The starting design was an antibody Fv of 236 residues, and it had no well-defined seat on its target, an FHA domain-containing protein from Actinomycetes. All structures and binding outcomes described here came from computation, and none was measured.

The target sequence was: MKSPFDAQPSVTVAGGAAIGRNPASVGGRTPVVIASPGRLLSRTHVLVDVDENGRILVTDADSANGVELDMTPPVQLTPGVPCVIAPGTTLVLGDVRCTIRLV

The starting Fv was: VH: EVQLVESGGGVVQPGGSLRLSCAASGFTFSSSVMHWVRQAPGKGLEWVSVISGSGGYTYYADSVKGRFSISRDDSKNSLYLQMNSLRTEDTALYYCAKLRPPGPDEIGKNNPGLDVWGQGTTVTVSS VL: QSVLTQPPSASGTPGQRVTISCSGSSSNIGSYNVNWYQQLPGTAPKLLIYSNNNRPSGVPDRFSGSKSGTSASLAISGLQSEDEADYYCAAPDKKTPLVFGGGTKLTVL

In silico complex, binder last:
């Protein structure tokens, strides 16, 4: 049984985010640090942005293990190329899973 | 009309430098992913470099890493390629190209392709 | 040679169906979608197929793409003389954001 406070960390940011083990602030985006027990998450792994039409864009930031959308069938992102996702889509980032929502 | 126009090509000696420019019009440049692609005379296409819409991601072919630098100036709708330490094998027609933006119903489309290309600018590196 | 392997040439007569293959590996075509470009003589490349099997507006439906495993194929049905061009497959790779095949010169006899 896990504590509610330990089991479901979430981070809310205004604007864009750069997600990884130790991400730099890329293009004015907010760094979002996520623990990667297996260390399969890159330092800066994925960029998340929202465009002027409210669409969520994710970009693989040249990660070592890639970015996969948890869909049926799974979709592997093209490095450096923004991909539109639906709110609530889960990203597979090496040994870490991250769900993206609009709030 | 969507248009890309390259300029800045020329003839240089090995070890020289050139700066290529690509003027964009007819689309929202600041959100567009941009590429440089080159083609040596009589040869195939070779990818050179990419820059993301916000400029936060850049990447280079191994053949040009450390010598070429891609940049953009969104206020001028312009893409640049700074080429240093030029070699004879850099001789080519250099194209700029833009990545096709995803359409409204293209959730999960992850390789939309380069849909607009310029006509290229020629770089010749020779003694 | 090229990371993506294409035959250097292909040919057909008007009305025929021809295919152009593109062979890669698990690090590129096996992991990522494939685009195709047409380059008419003396012109810039044109996007012909994106994301394996989608046609941009203005590309005739006689052009089609497919992907299986680590290989991709461009098919041209109802071959026409204006289809004489160079054709390139392209895909991301785990090491490089974009790689092109070596190109196939299609001759219409």

Residues are numbered sequentially along each chain, not by an antibody scheme, and those of the binder are marked VH or VL. Each candidate was built on the best design so far, the incumbent, and compared with it.

The candidate VH N110->W / VL D93->F was predicted to lower affinity. It placed large aromatic side chains in CDR-H3 and CDR-L3, where an amide and a carboxylate had been. Such rings can bury much surface when they find a complementary patch, but neither this candidate nor the starting design settled into a reliable pose, so no contact could account for the difference. Both swaps were dropped.

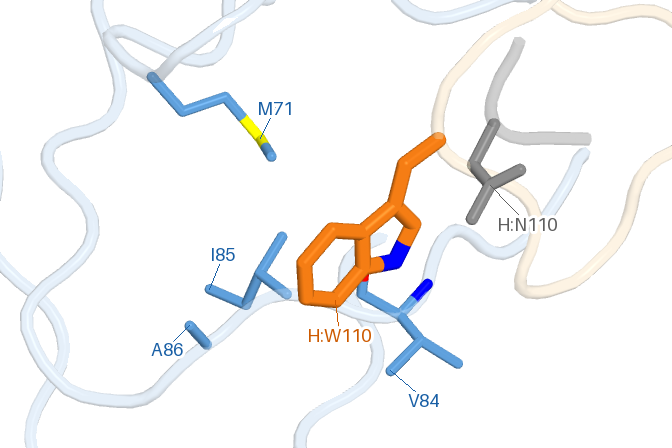
The swap VH N110->W is shown near target M71, V84, I85 and A86, with the old binder laid onto the new pose, the old side chain in gray, the new one in orange and target residues in blue. In every panel, a dashed line is a polar contact in that particular model; the text goes by what most predictions agree on, which may be fewer bonds.

The swap VL P92->T was expected to strengthen the complex. With threonine at this CDR-L3 position the Fv took up a defined pose, in which VL T92 rested against target T78 and formed a hydrogen bond to it. Proline restricts the backbone and cannot donate a hydrogen bond, so the gain may have come from the new hydroxyl, a freer loop, or both. This candidate became the incumbent.

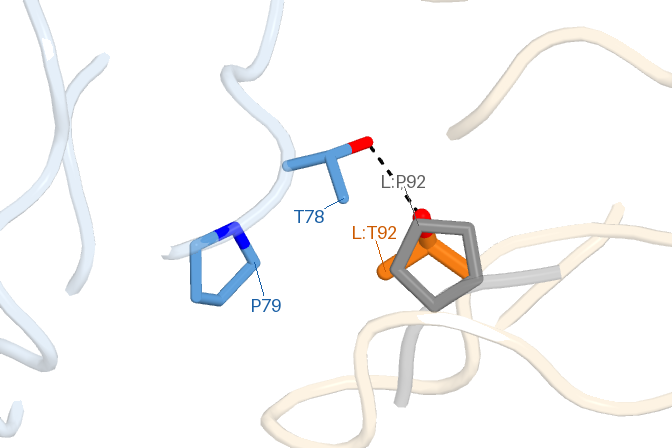
The swap VL P92->T is shown beside target T78 and P79.

All told, the VH G103->D candidate was modelled as binding more weakly. In the incumbent, the backbone of this CDR-H3 glycine was hydrogen-bonded to target R55. An aspartate might seem a natural partner for that arginine, yet the candidate could not be placed with confidence. Glycine permits backbone angles that other residues disfavor, and the loop may have needed that freedom. The glycine was retained.

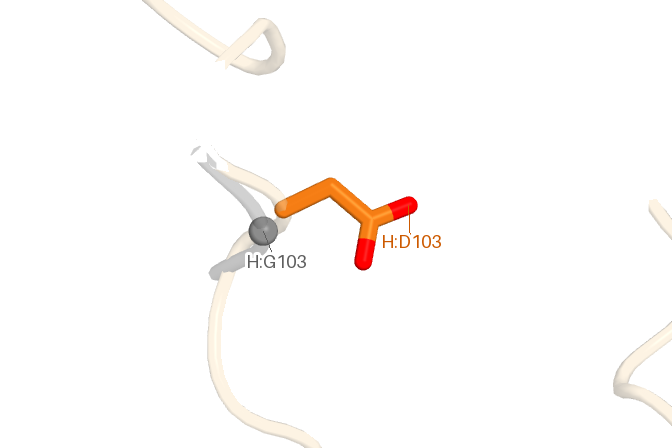
The swap VH G103->D is shown with no target residue close enough to be drawn.

Given VH I107->W / VL K95->Q, the candidate was expected to fall far short of the incumbent. VH I107 in CDR-H3 had lain against target I85 and A86, while VL K95 in CDR-L3 had formed a salt bridge with target D62. After the swaps no dependable pose remained. Tryptophan may have been too bulky for that nonpolar patch, and glutamine lacked the charge for a salt bridge, but the effects could not be separated. Neither swap was kept.

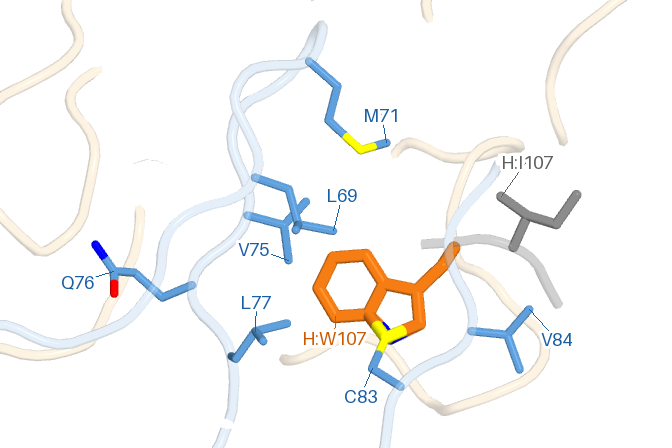
The swap VH I107->W is shown among target residues including L69, M71, V75, L77 and V84.

The pair VH V33->S / VH I107->F was predicted to lower affinity sharply. VH V33 in CDR-H1 had been in contact with target P82, and VH I107 with target I85 and A86, whereas the candidate had no clear binding mode. Serine offered less nonpolar surface than valine, and phenylalanine again put a ring in place of a branched aliphatic chain. Either could have been responsible, and both were discarded.

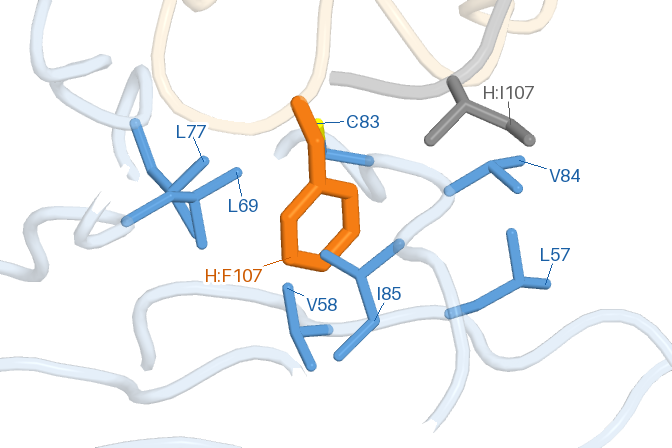
The swap VH I107->F is shown with the candidate laid onto the earlier design's pose, near target residues including L57, L69, C83, V84 and I85.

The single swap VH E106->I was expected to weaken the complex greatly. This CDR-H3 glutamate had only grazed target V84, yet with isoleucine the pose became uncertain. So slight a contact did not explain so large a loss. Possibly the β-branched, nonpolar residue disturbed the loop's shape, or the negative charge had mattered at a distance. The incumbent stood.

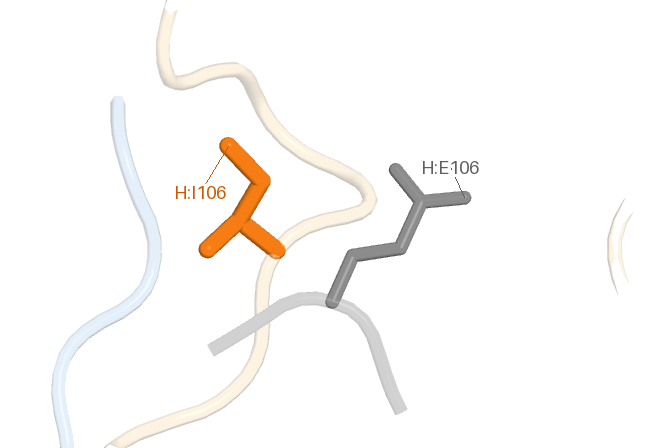
The swap VH E106->I is shown without target residues, none being near enough to draw.

Taken as a whole, the VH Y57->K / VH N110->Q candidate was computed to bind far more weakly. VH Y57 in CDR-H2 had spread across target A61, D62, P79 and G80, while VH N110 had leaned on target V75 and hydrogen-bonded to the backbone of target Q76. Lysine could in principle have paired with target D62, but no trustworthy pose emerged. The missing ring, the longer amide or both may have been at fault, and the pair was rejected.

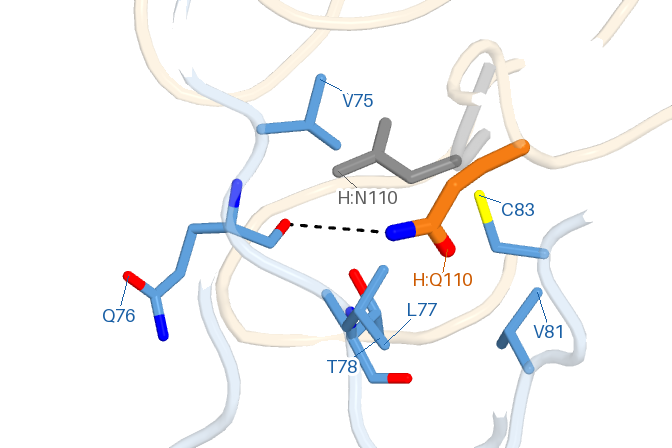
The swap VH N110->Q is shown with target V75, Q76, L77, T78, V81 and C83.

With VH L99->M, the candidate was expected to trail the incumbent by a wide margin. The leucine, at the base of CDR-H3, had pressed against target V81, and its replacement left the Fv without a settled position. Methionine is similarly hydrophobic but unbranched and more flexible, which suggested that the site depended on shape as well as on nonpolar character. Leucine stayed.

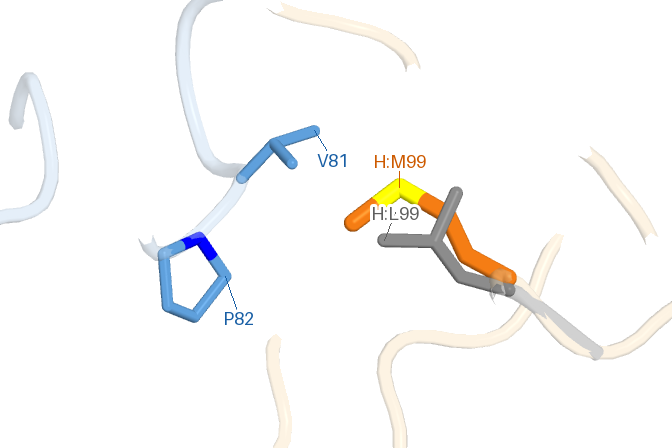
The swap VH L99->M is shown near target V81 and P82, with the candidate laid onto the earlier design's pose.

The candidate VH Y57->L / VL T92->I was predicted to be strongly affinity-lowering. It removed the ring that had spanned target A61, D62, P79 and G80, along with the hydroxyl of the threonine that had bonded to target T78, and it yielded no reliable pose. Both replacements were aliphatic and could still have offered nonpolar contact, so hydrophobicity alone seemed insufficient at one or both sites. Neither was carried forward.

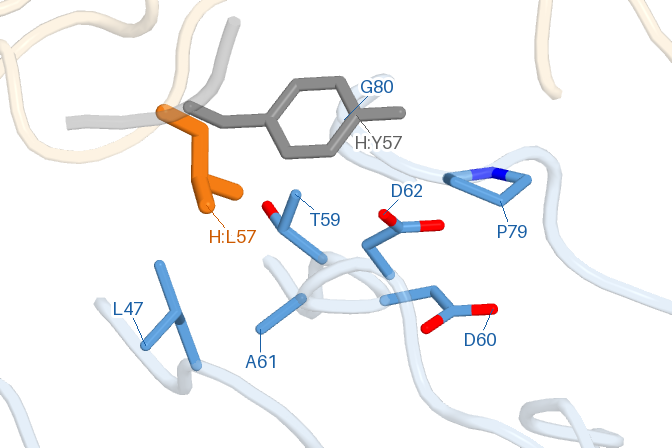
The swap VH Y57->L is shown with target residues including A61, D62, P79 and G80.

On its own, VH Y57->G was expected to weaken the complex severely. Glycine left no side chain to cover target A61, D62, P79 and G80, and the defined pose was lost. This candidate isolated the position and agreed with those carrying lysine or leucine there. The broad, flat tyrosine ring probably served to bridge these neighboring target loops, and it was kept.

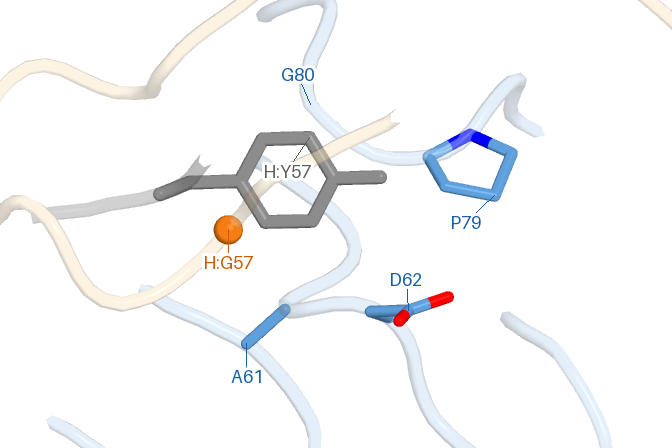
The swap VH Y57->G is shown opposite target A61, D62, P79 and G80.

Overall, the VH K109->E candidate was modelled as binding far more strongly. This CDR-H3 residue only brushed target C83, whether as lysine or as glutamate, so its own contacts did not explain the gain. Elsewhere, VL Y32 in CDR-L1 acquired a hydrogen bond to the backbone of target L77, while VH V33 lost its contact with target P82 and VH I107 its contact with target A86. The charge reversal may have improved the overall electrostatics or let the loop settle differently. The candidate became the incumbent, carrying VH E109 alongside VL T92.

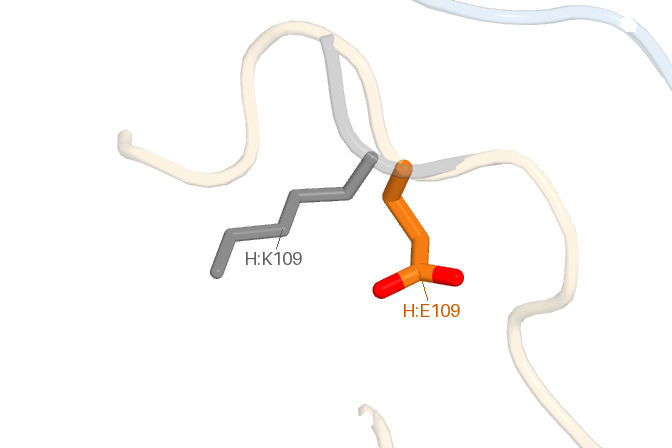
The swap VH K109->E is shown with no target residue within drawing range.

Given VH G55->F / VL K95->R, the candidate was expected to surpass the incumbent. VH G55 in CDR-H2 had made no lasting contact, whereas the phenylalanine nestled against target V26, L47, T59 and G80, a largely nonpolar patch. VL K95 had formed a salt bridge with target D62 and hydrogen bonds to the backbone of target D62 and S63. Arginine gave up the backbone bond to target D62 but kept the others, extended the salt bridging to target D60 and lay against target P79. Its broad guanidinium group plausibly suited the neighboring carboxylates, as the new ring suited its patch. Neither swap could be credited alone, and both passed into the new incumbent.

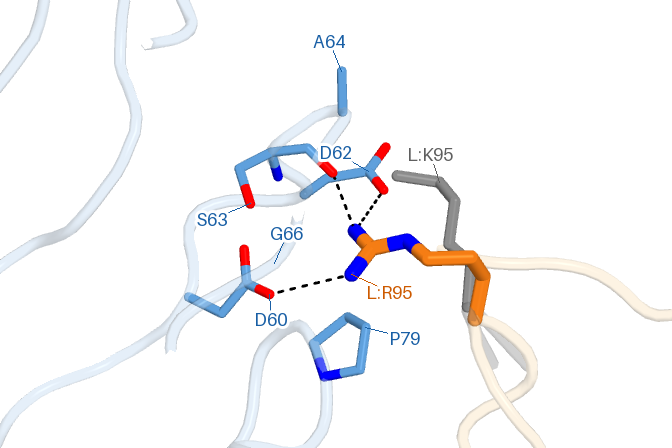
The swap VL K95->R is shown with target D60, D62, S63, A64, G66 and P79.

The swap VH N110->Q, now made alone, was predicted to reduce affinity markedly. Asparagine had contacted target V75, hydrogen-bonded to the backbone of target Q76 and used its own backbone to bond to target T78. Glutamine bonded to the backbone of target Q76 and T78, and lay against target L77 and C83 instead of V75. Farther away, VH F55 parted from target G80, VH L99 parted from target V81, and VH G103 lost its bond to target R55. The extra methylene group appeared to be accommodated at the expense of the wider interface, and asparagine was retained.

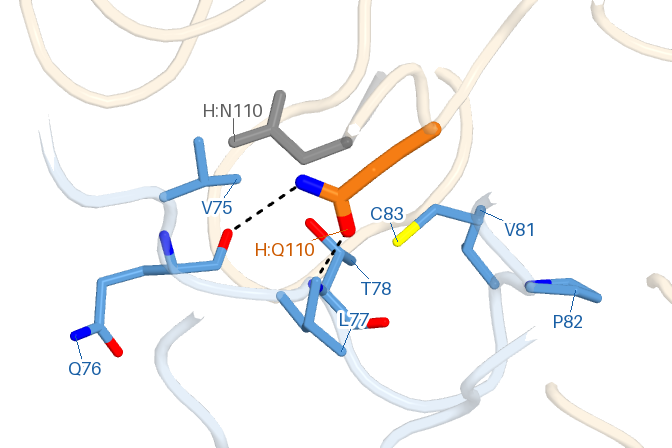
The swap VH N110->Q is shown among target V75, Q76, L77, T78, V81, P82 and C83.

The swap VL T92->Q was expected to weaken the complex substantially. Like threonine, glutamine touched and hydrogen-bonded to target T78, and it added bonds to the backbone of target L77 and T78. VH V33 also regained target P82. However, VH F55 drew away from target V26 and G80, and the bond between VH G103 and target R55 again disappeared. The longer side chain probably shifted the Fv, so that richer local bonding came with a poorer overall fit. Threonine remained.

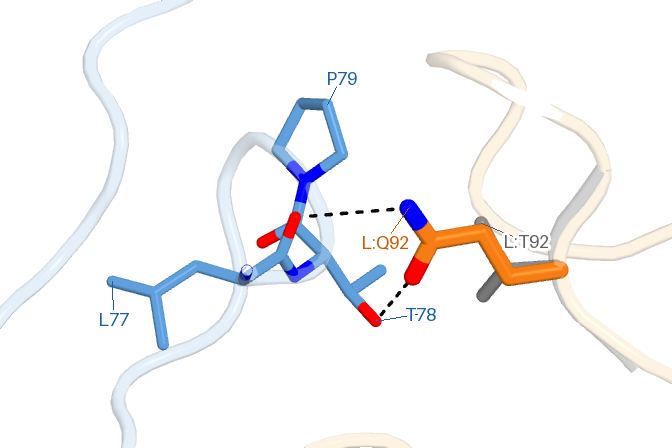
The swap VL T92->Q is shown beside target L77, T78 and P79.

On balance, the VH Y59->R candidate was computed to bind about as well as the incumbent. This CDR-H2 tyrosine had hydrogen-bonded to the backbone of target D62 and rested on target D62 and P79. Arginine exchanged those contacts for a salt bridge with target D62, apparently a roughly even trade. The incumbent was left unchanged.

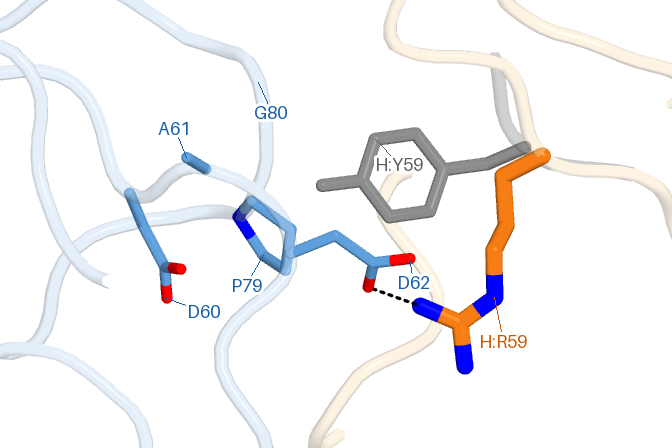
The swap VH Y59->R is shown with target D60, A61, D62, P79 and G80.

The best design overall therefore carried VH G55->F / VH K109->E / VL P92->T / VL K95->R. It had a confidently modelled interface and was predicted to bind far better than the starting Fv.

Its sequence was: VH: EVQLVESGGGVVQPGGSLRLSCAASGFTFSSSVMHWVRQAPGKGLEWVSVISGSFGYTYYADSVKGRFSISRDDSKNSLYLQMNSLRTEDTALYYCAKLRPPGPDEIGENNPGLDVWGQGTTVTVSS VL: QSVLTQPPSASGTPGQRVTISCSGSSSNIGSYNVNWYQQLPGTAPKLLIYSNNNRPSGVPDRFSGSKSGTSASLAISGLQSEDEADYYCAATDKRTPLVFGGGTKLTVL

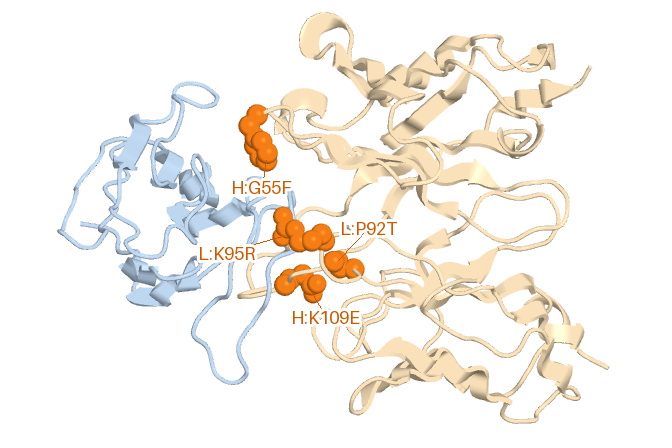
The whole final complex is shown with the target in pale blue, the binder in pale orange and the side chains that differ from the start as orange spheres.

The predictions favored a binder that followed the target's loop from V75 to I85 while also engaging its acidic stretch around D60 and D62. In CDR-H2, this meant aromatic rings: VH Y57 over target A61 and D62, and VH F55 on the patch around target V26 and L47, with VH S52 bonding to the backbone of target G80. VH position 59 accepted either tyrosine or arginine. In CDR-L3, a compact polar threonine at VL 92 suited target T78, and a positive side chain at VL 95 suited the aspartates, although the benefit of arginine was seen only together with VH F55. From CDR-L1, VL Y32 rested on target Q76.

In CDR-H3, the favored design set VH L99 and P112 against target V81, VH P102 against target V84, and the aliphatic VH I107 against target V84 and I85. Backbone hydrogen bonds tied VH P102 and G103 to target R55, and VH G108 to target V84. The short amide of VH N110 fitted beside target V75 and Q76, and glutamate was preferred at VH 106 and 109 despite little direct contact. The predictions argued against removing the VH Y57 ring, putting aspartate at VH 103 or isoleucine at VH 106 and, less certainly, placing an aromatic residue at VH 107. They also disfavored longer side chains at VH 99, VH 110 and VL 92, even where the chemistry was similar or new local hydrogen bonds formed.